Interviewer: The target is a response regulator receiver protein from Methanoregulaceae: MSGETILVVEDEGLIALHMTEVLERAGYRISGTVYSGERALRTLDTSPQPDLVLMDIGLAGSIDGIETAKKIRQRFIFPIIFLTAYSDEARIEKAKEVSSTGFLVKPVTEEDLITAIRRALDQPAGS

The starting antibody Fv is: VH: QVQLVQSGAEVKKPGSSVKVSCKASGGTFSRSAIHWVRQAPGQGLEWIGRILLALGSTNYNQKFKGRATITADKSTSTAYMELSSLRSEDTAVYYCARQEWRGKNLLSYWGQGTLVTVSS VL: QIQLTQSPSSLSASVGDRVTITCSASSSVSFIYWYQQKPGKAPKAWIYYTSNLESGVPSRFSGSGSGTDYTLTISSLQPEDFATYYCQQSSDGLYTFGGGTKVEIK

This is the structural model for those sequences.
Amino acid sequence: MSGETILVVEDEGLIALHMTEVLERAGYRISGTVYSGERALRTLDTSPQPDLVLMDIGLAGSIDGIETAKKIRQRFIFPIIFLTAYSDEARIEKAKEVSSTGFLVKPVTEEDLITAIRRALDQPAGS
Amino acid sequence: QVQLVQSGAEVKKPGSSVKVSCKASGGTFSRSAIHWVRQAPGQGLEWIGRILLALGSTNYNQKFKGRATITADKSTSTAYMELSSLRSEDTAVYYCARQEWRGKNLLSYWGQGTLVTVSS
Amino acid sequence: QIQLTQSPSSLSASVGDRVTITCSASSSVSFIYWYQQKPGKAPKAWIYYTSNLESGVPSRFSGSGSGTDYTLTISSLQPEDFATYYCQQSSDGLYTFGGGTKVEIK
């Protein structure tokens, strides 16, 4: 098991559950699953930082995924991978301004999820 | 093995500028942050600012905003800190320190320090 | 911005003594980090996330605290522990160091 920790920020519960199951099978630890940008920031304030954040670009609530990532970058430099819908091209362009990120288009295949995470964590291609 | 090697000691006159370099080796330079911290003789550590290398974005201690400029050159894996309008109280050892993108949110690696002396 | 006050600024102790250094923040912080510095040397990362020892740090060191009040403790002081210790926070996106605590031989 690689043992790296991932924070999942996704307001759709079935998507979050599916990703959690896939990531745990691949040997990652889920440090948390939260449903808003506000809760993600609170988690980062009260827990050791994760190795990676997996975050819906279009979070509901008072701040979206891009605003959340900008606030994260005030304090942290770990990779952030955005989850996006096909129709979110305008948000994707804005998200490129947030460093060390990758993108996954929903619905996310298990292979694409694991490949993106390994790349973001500088891990070798699967064995 | 991450190493940070800084430029040599400098003697400067009040009102001038100094630019200190910090060459990094090992690790993933572009995915880290370089911080600058100074220590006046017999005094504590004082954070000046940082550069987030992936974006080139900077953040400064407000005390130094307007006088300090932090830059980096990814092609040479080198960060720079320039301090302008020097005064005698700017006499200090200037350190670069590297924040890694993984795990600890910590200044894990430090350069050897560069003594900058400001005297008339 | 958040200020950190270390106490004491210096102390004298003998080998084998238990030593406690405090770090007080002007407002609540998430975590405190500790650095050890010996004369003429750059600081070394020592404790992260308040209580986790960096690799190579002896188990006689410990860190604790929450909110505004944090401590570094050395359970049985050794000759190599004579140094200056700095606390640090970054909860507001700015990096703030305490004034340092110099631990000297008695």
């Amino acid at each position: 098991m690689s043992g790296e920790t991932i924070l999942v920020v996704e307001d759709e519960g079935l998507i979050a559950l599916h990703m959690t199951e896939v990531l745990e099978r691949a040997g990652y630890r889920i440090s948390g699953t939260v449903y808003s940008g506000e809760r993600a920031l609170r988690t980062l304030d009260t827990s050791p930082q994760p190795d990676l954040v997996l975050m819906d670009i279009g979070l509901a609530g008072s701040i979206d995924g891009i605003e959340t990532a900008k606030k994260i970058r005030q304090r942290f430099i770990f990779p952030i991978i955005f989850l996006t819908a096909y129709s979110d091209e305008a948000r994707i362009e804005k998200a490129k301004e947030v460093s060390s990120t990758g993108f996954l288009v929903k619905p996310v295949t298990e292979e694409d999820l694991i490949t993106a995470i390994r790349r973001a964590l500088d891990q070798p291609a699967g064995s | 093995q991450v190493q940070l090697v800084q430029s040599g000691a400098e003697v400067k006159k009040p009102g001038s500028s100094v630019k200190v370099s910090c060459k990094a080796s090992g690790g993933t330079f572009s995915r880290s942050a370089i911080h600058w911290v100074r220590q006046a003789p017999g005094q504590g550590l004082e954070w000046i600012g940082r550069i987030l290398l992936a974006l080139g974005s900077t953040n400064y201690n407000q005390k130094f905003k307007g006088r300090a400029t932090i830059t980096a050159d990814k092609s040479t894996s080198t960060a720079y800190m320039e301090l302008s309008s020097l005064r005698s109280e700017d006499t200090a050892v200037y350190y670069c320190a590297r924040q890694e993108w993984r795990g600890k949110n910590l200044l894990s690696y430090w350069g050897q320090g560069t003594l900058v002396t400001v005297s008339s | 911005q958040i200020q950190l006050t270390q106490s004491p600024s210096s102390l004298s102790a003998s080998v084998g003594d238990r030593v406690t250094i405090t770090c007080s923040a002007s407002s609540s912080v998430s975590f405190i980090y500790w650095y050890q510095q010996k004369p003429g040397k750059a600081p070394k990362a020592w404790i992260y996330y308040t209580s986790n020892l960096e690799s190579g740090v002896p188990s006689r060191f410990s860190g604790s605290g929450s909110g505004t009040d944090y401590t570094l403790t050395i359970s049985s002081l050794q000759p190599e522990d004579f140094a200056t210790y700095y606390c640090q926070q970054s909860s507001d996106g700015l990096y703030t160091f305490g004034g340092g605590t110099k631990v000297e031989i008695k």

Designer: Every structure and binding effect here is computed rather than measured.

Interviewer: Numbering each chain sequentially, with H: for heavy, L: for light and no prefix for the target, is complex formation favoured by H:p.Arg31Gly + L:p.Ser90Asp?

Designer: It is predicted to be strongly disfavoured. In the start, our working design, H:Arg31 in CDR-H1 grazes Ile77, while L:Ser90 in CDR-L3 has no stable contact. The variant has no reliable pose, so either losing the arginine or adding an acid could be responsible.

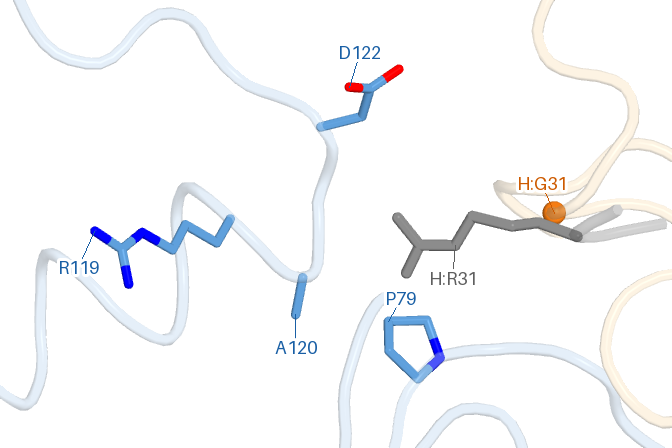
H:p.Arg31Gly near Pro79, Ala120 and Asp122, with the old side chain gray, the new one orange and target residues blue. The close-ups each come from a single predicted structure, whose polar contacts are dashed; only those that persist from model to model count as bonds in the text.

Interviewer: Is H:p.Arg102Met + L:p.Ser91Trp an upgrade for binding?

Designer: No, it's a large predicted downgrade. H:Arg102 in CDR-H3 brushes Gln49, and L:Ser91 in CDR-L3 has no consistent partner. Methionine removes charge and hydrogen-bond donors, while tryptophan adds bulk, but their placement is uncertain.

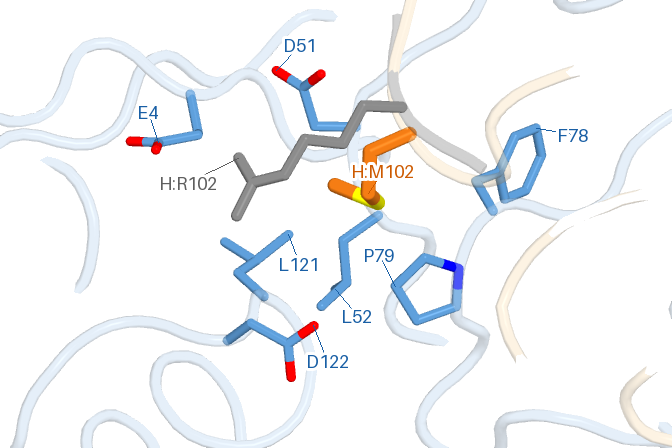
H:p.Arg102Met, overlaid on the working design's pose, with Asp51, Leu121 and Asp122.

Interviewer: Does the antibody bind better with H:p.Arg31Val + H:p.Glu100Asp?

Designer: No, it is modelled as far worse. Both original residues lightly touch Ile77. Valine drops a positive charge, and aspartate shortens the reach of the CDR-H3 acid. Such faint contacts don't explain the loss.

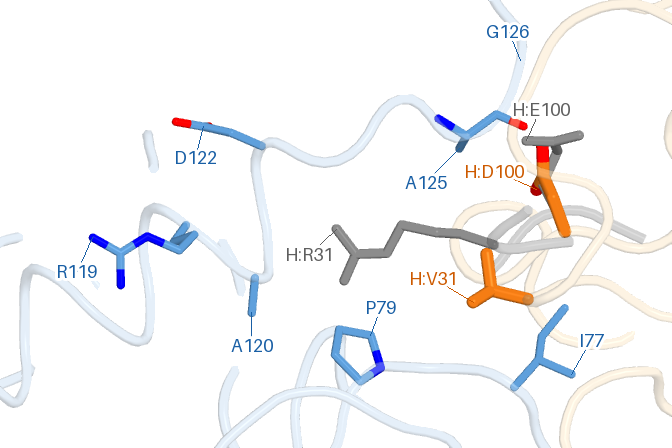
H:p.Arg31Val + H:p.Glu100Asp with Ile77, Pro79 and Ala120.

Interviewer: Would H:p.Ala54Tyr + H:p.Trp101Phe make the binder better?

Designer: Probably not; the prediction is far worse. H:Ala54 in CDR-H2 just reaches Ser100, and H:Trp101 in CDR-H3 rests against Ile77. No dependable pose emerges. Phenylalanine may cover that hydrophobic side chain less fully, or tyrosine may crowd the alanine's site.

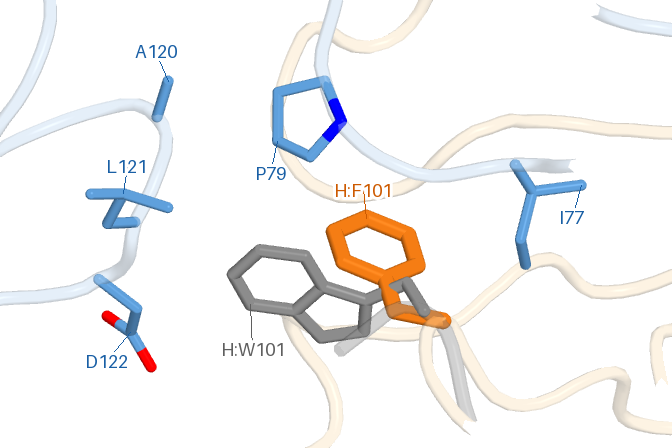
H:p.Trp101Phe with Ile77, Pro79 and Leu121.

Interviewer: Is complex formation favoured or disfavoured by H:p.Arg31Val + H:p.Trp101Val?

Designer: Heavily disfavoured, by prediction. The arginine's glancing contact and the tryptophan's packing both involve Ile77, and neither valine can be placed with confidence. Valine is hydrophobic, but probably too small to replace an indole ring.

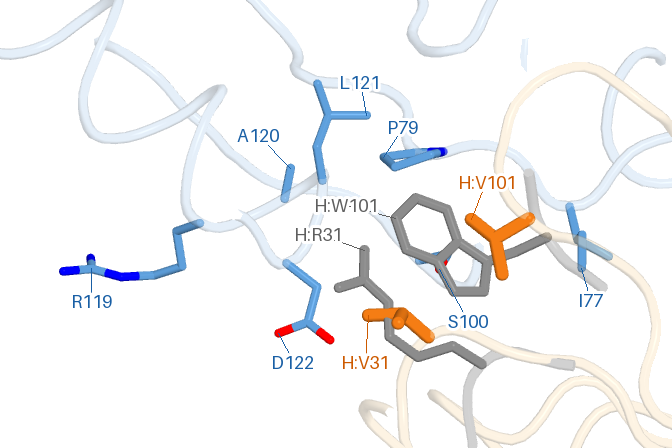
H:p.Arg31Val + H:p.Trp101Val with Ile77, Pro79, Ala120 and Leu121.

Interviewer: Is H:p.Gly103Val + L:p.Tyr49Phe an upgrade over the working design?

Designer: No, it's a steep computed downgrade. H:Gly103 in CDR-H3 skims Gln49, while L:Tyr49 in CDR-L2 makes no lasting contact. Valine may restrict the loop's backbone, and phenylalanine removes a hydroxyl, but the new contacts are unknown.

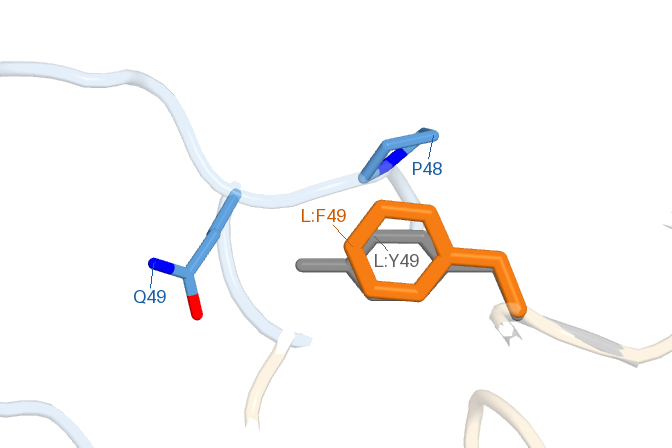
L:p.Tyr49Phe, overlaid on the working design's pose, with Pro48 and Gln49.

Interviewer: Does it bind better with H:p.Trp101Tyr + L:p.Phe31Asn?

Designer: No, predicted binding is much worse. Tyrosine puts a smaller, more polar ring where H:Trp101 meets Ile77. L:Phe31 in CDR-L1 has no settled target contact, though its ring might support neighbouring loops. The bound arrangement is unresolved, and either substitution could matter.

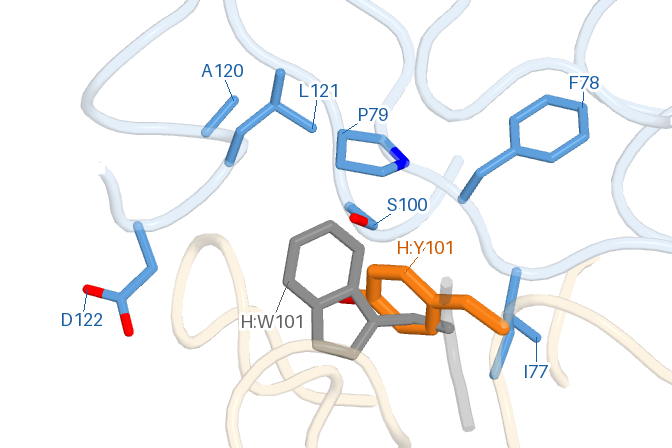
H:p.Trp101Tyr with Ile77, Phe78, Pro79 and Leu121.

Interviewer: Would H:p.Gly103Asn + L:p.Ser30Ile improve the binder?

Designer: Probably not; it looks worse in the model. Asparagine adds a side chain where glycine grazes Gln49, and isoleucine replaces a CDR-L1 serine lacking a regular partner. The pose is uncertain. As with valine, losing glycine's flexibility may contribute.

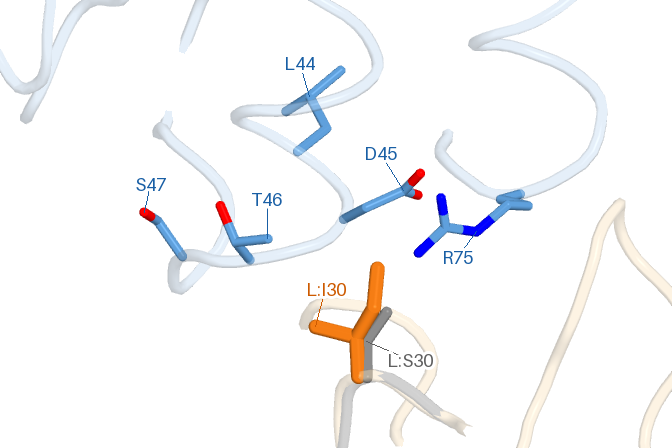
L:p.Ser30Ile, overlaid on the working design's pose, with Asp45, Thr46 and Ser47.

Interviewer: Does H:p.Leu52Tyr + L:p.Phe31Thr favour complex formation?

Designer: No, formation is predicted to be strongly disfavoured. H:Leu52 in CDR-H2 sits against Ile77, where a long, flat tyrosine may fit poorly. Threonine also removes the light-chain ring, and no convincing pose shows what either does.

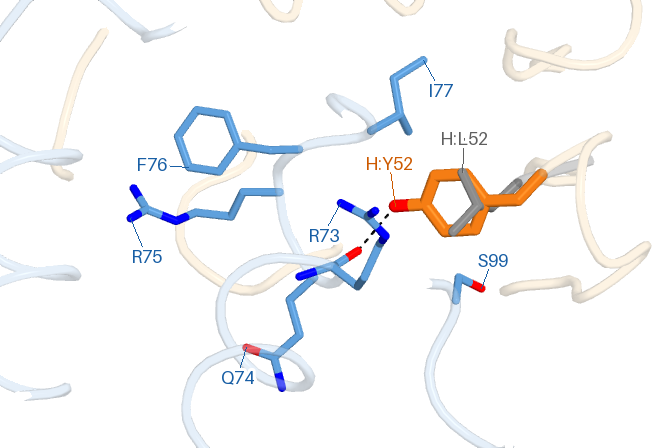
H:p.Leu52Tyr with Arg73, Arg75 and Ile77.

Interviewer: Is H:p.Thr28Lys + H:p.Arg31His an upgrade?

Designer: No, a major downgrade is expected. H:Thr28 in CDR-H1 has no persistent contact, and H:Arg31 only brushes Ile77. The pair effectively moves a positive charge along the loop, but without a trustworthy pose the loss is unexplained.

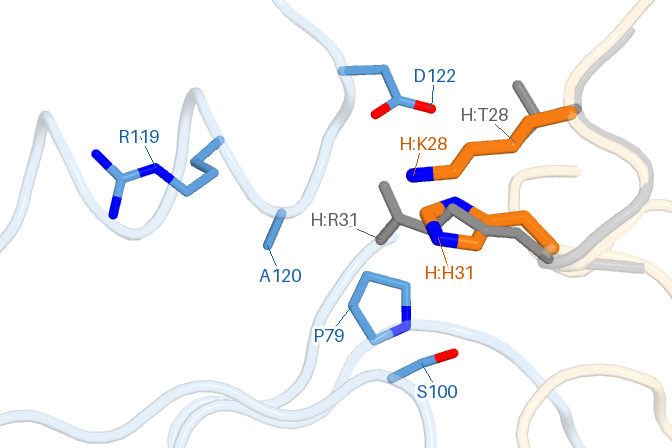
H:p.Thr28Lys + H:p.Arg31His, overlaid on the working design's pose, with Arg119, Ala120 and Asp122.

Interviewer: Is binding better with H:p.Arg31His + H:p.Trp101Thr?

Designer: No, it is computed to be far worse, so the start remains the working design. Both residues beside Ile77 shrink, and their new contacts are undetermined. Small, polar threonine plausibly sacrifices the tryptophan's packing, though histidine may share the blame.

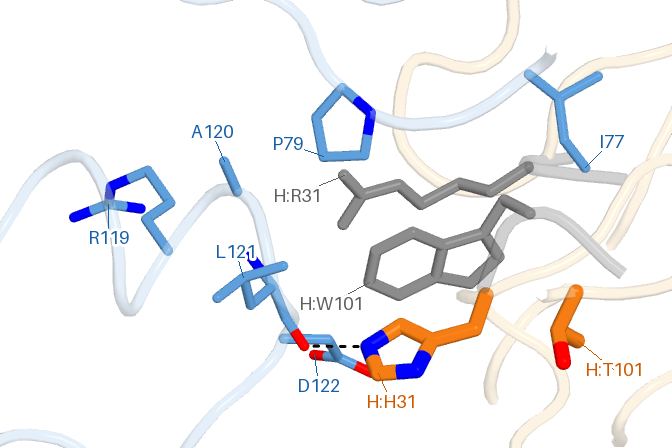
H:p.Arg31His + H:p.Trp101Thr with Ile77, Pro79, Ala120 and Leu121.

Interviewer: Would H:p.Ser32Asp + H:p.Asn105His make the binder better?

Designer: Probably, yes. Predicted binding improves, and this becomes the working design. In CDR-H1, H:Asp32 grazes Ile77 just as serine does. In CDR-H3, H:Asn105 scarcely reaches Arg75, whereas histidine hydrogen-bonds to Gln49 and the Arg75 backbone and lies against Phe76. A ring carrying polar nitrogens suits that mixed surface. This suggests histidine drives the gain, but no variant separates the pair.

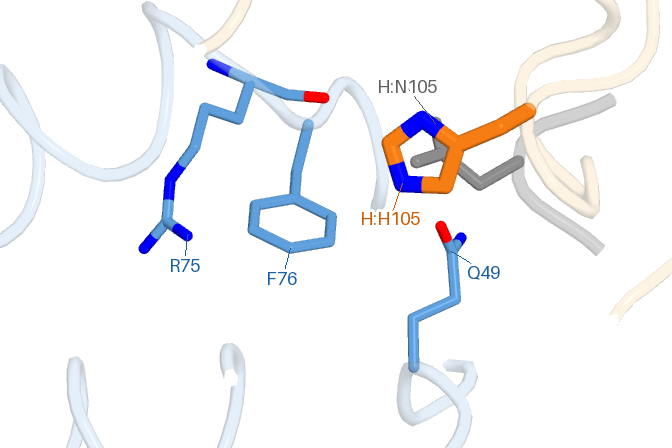
H:p.Asn105His with Gln49, Arg75 and Phe76.

Interviewer: From there, is complex formation favoured or disfavoured by H:p.Arg102Asn + L:p.Ser91Gly?

Designer: Sharply disfavoured in the prediction. In the working design, H:Arg102 now hydrogen-bonds to the Leu121 backbone, and the L:Ser91 backbone bonds to Arg75. The variant cannot be positioned reliably. Asparagine may be too short to reach, while glycine keeps its backbone groups but might loosen the loop.

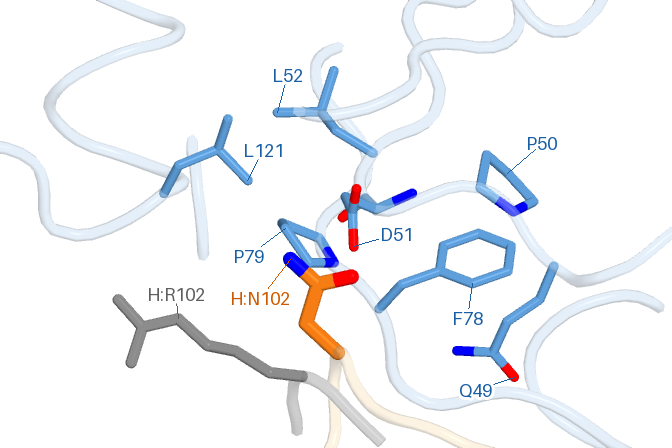
H:p.Arg102Asn, overlaid on the working design's pose, with Gln49, Asp51 and Leu121.

Interviewer: Is H:p.Asn59Tyr + H:p.Arg102Leu an upgrade?

Designer: No, it's a large modelled downgrade, and the working design stays. H:Asn59 in CDR-H2 lightly touches Gln74, where tyrosine could be too bulky. Leucine's side chain cannot hydrogen-bond to the Leu121 backbone. Both explanations are tentative, since no clear pose results.

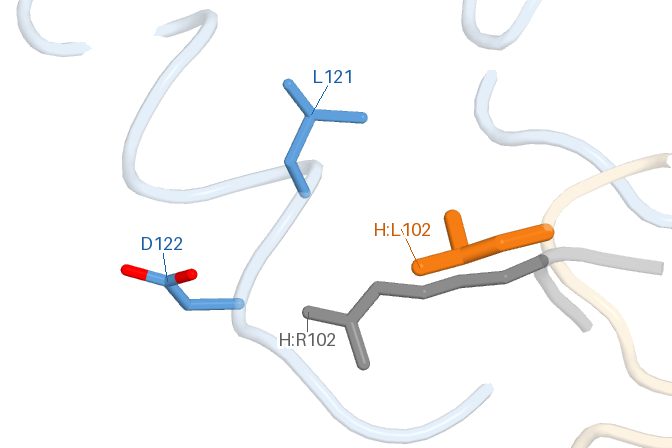
H:p.Arg102Leu with Leu121 and Asp122.

Interviewer: Does the antibody bind better with H:p.Ala54Val + H:p.Ser108His?

Designer: Yes, it is predicted to bind better, and both substitutions are kept. Where alanine only skims Ser100, H:Val54 nestles against Arg73 and Ile77, plausibly filling a small gap with its branched side chain. Neither serine nor histidine at H:108 in CDR-H3 holds a target contact, though an indirect contribution remains possible.

Elsewhere, H:Arg50 switches its hydrogen bond from the Gln74 backbone to that of Arg75, and H:Leu52 gains packing against Arg75. There are possible costs: H:Trp101 loses its packing with Asp122, and L:Asp92 comes near the similarly charged Asp45.

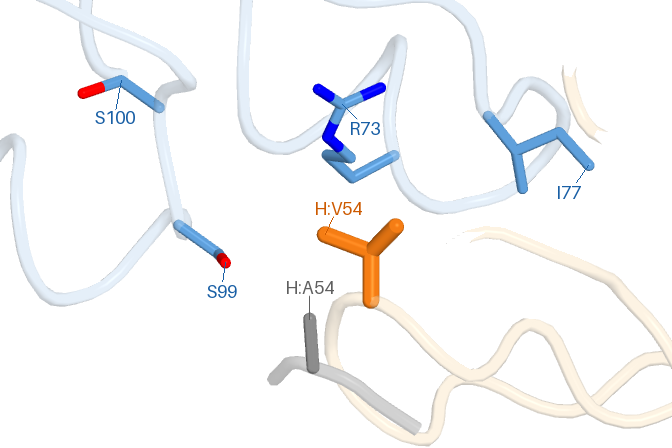
H:p.Ala54Val with Arg73, Ile77, Ser99 and Ser100.

Interviewer: Which design ranks best overall?

Designer: The one carrying H:p.Ser32Asp + H:p.Ala54Val + H:p.Asn105His + H:p.Ser108His. Its predicted binding is far better than the start's, with moderate confidence in the interface. Its sequence is: VH: QVQLVQSGAEVKKPGSSVKVSCKASGGTFSRDAIHWVRQAPGQGLEWIGRILLVLGSTNYNQKFKGRATITADKSTSTAYMELSSLRSEDTAVYYCARQEWRGKHLLHYWGQGTLVTVSS VL: QIQLTQSPSSLSASVGDRVTITCSASSSVSFIYWYQQKPGKAPKAWIYYTSNLESGVPSRFSGSGSGTDYTLTISSLQPEDFATYYCQQSSDGLYTFGGGTKVEIK

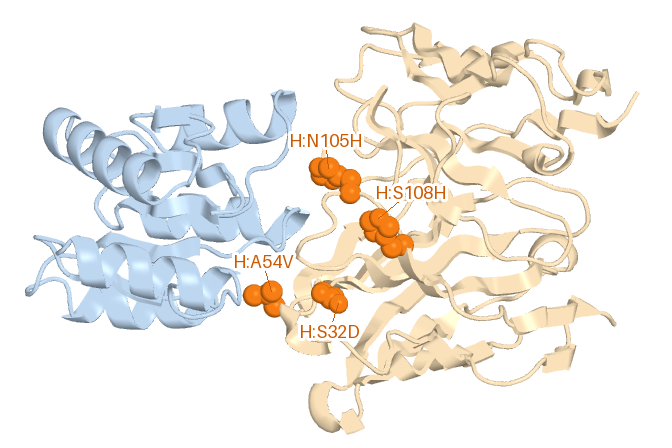
The whole final complex, with the target pale blue, the binder pale orange and side chains differing from the start as orange spheres.

Interviewer: What does this target want from a binder?

Designer: The predictions favour hydrophobic cover around Ile77, supplied by H:Leu52, H:Val54 and H:Trp101 together with H:Gln99. The broad tryptophan ring also reaches Pro79 and Leu121, while H:Leu55 lies against Arg73, Val98 and Ser99. Other rings extend the interface: H:His105 keeps its packing against Phe76, though not its earlier hydrogen bonds, and L:Phe31 and L:Tyr49 meet Pro48.

They also favour hydrogen-bond partners for the target's backbone. H:Arg31, H:Arg50 and H:Arg102 reach it at Ala120, Arg75 and Leu121, respectively, and the smaller H:Ser57, H:Asn59 and L:Ser30 at Arg73, Gln74 and Asp45. H:Lys104 and L:Tyr49 both bond to it at Gln49. Salt bridges join H:Lys104 to Asp51 and L:Asp92 to Arg75.

The predictions argue against shrinking H:Trp101, replacing H:Arg31, H:Arg102, H:Gly103, L:Phe31 or L:Ser91, or putting tyrosine at H:52, H:54 or H:59, although each warning rests on paired substitutions. They favour modest aliphatic side chains and a large ring around Ile77, bordered by long arginines that can reach the backbone.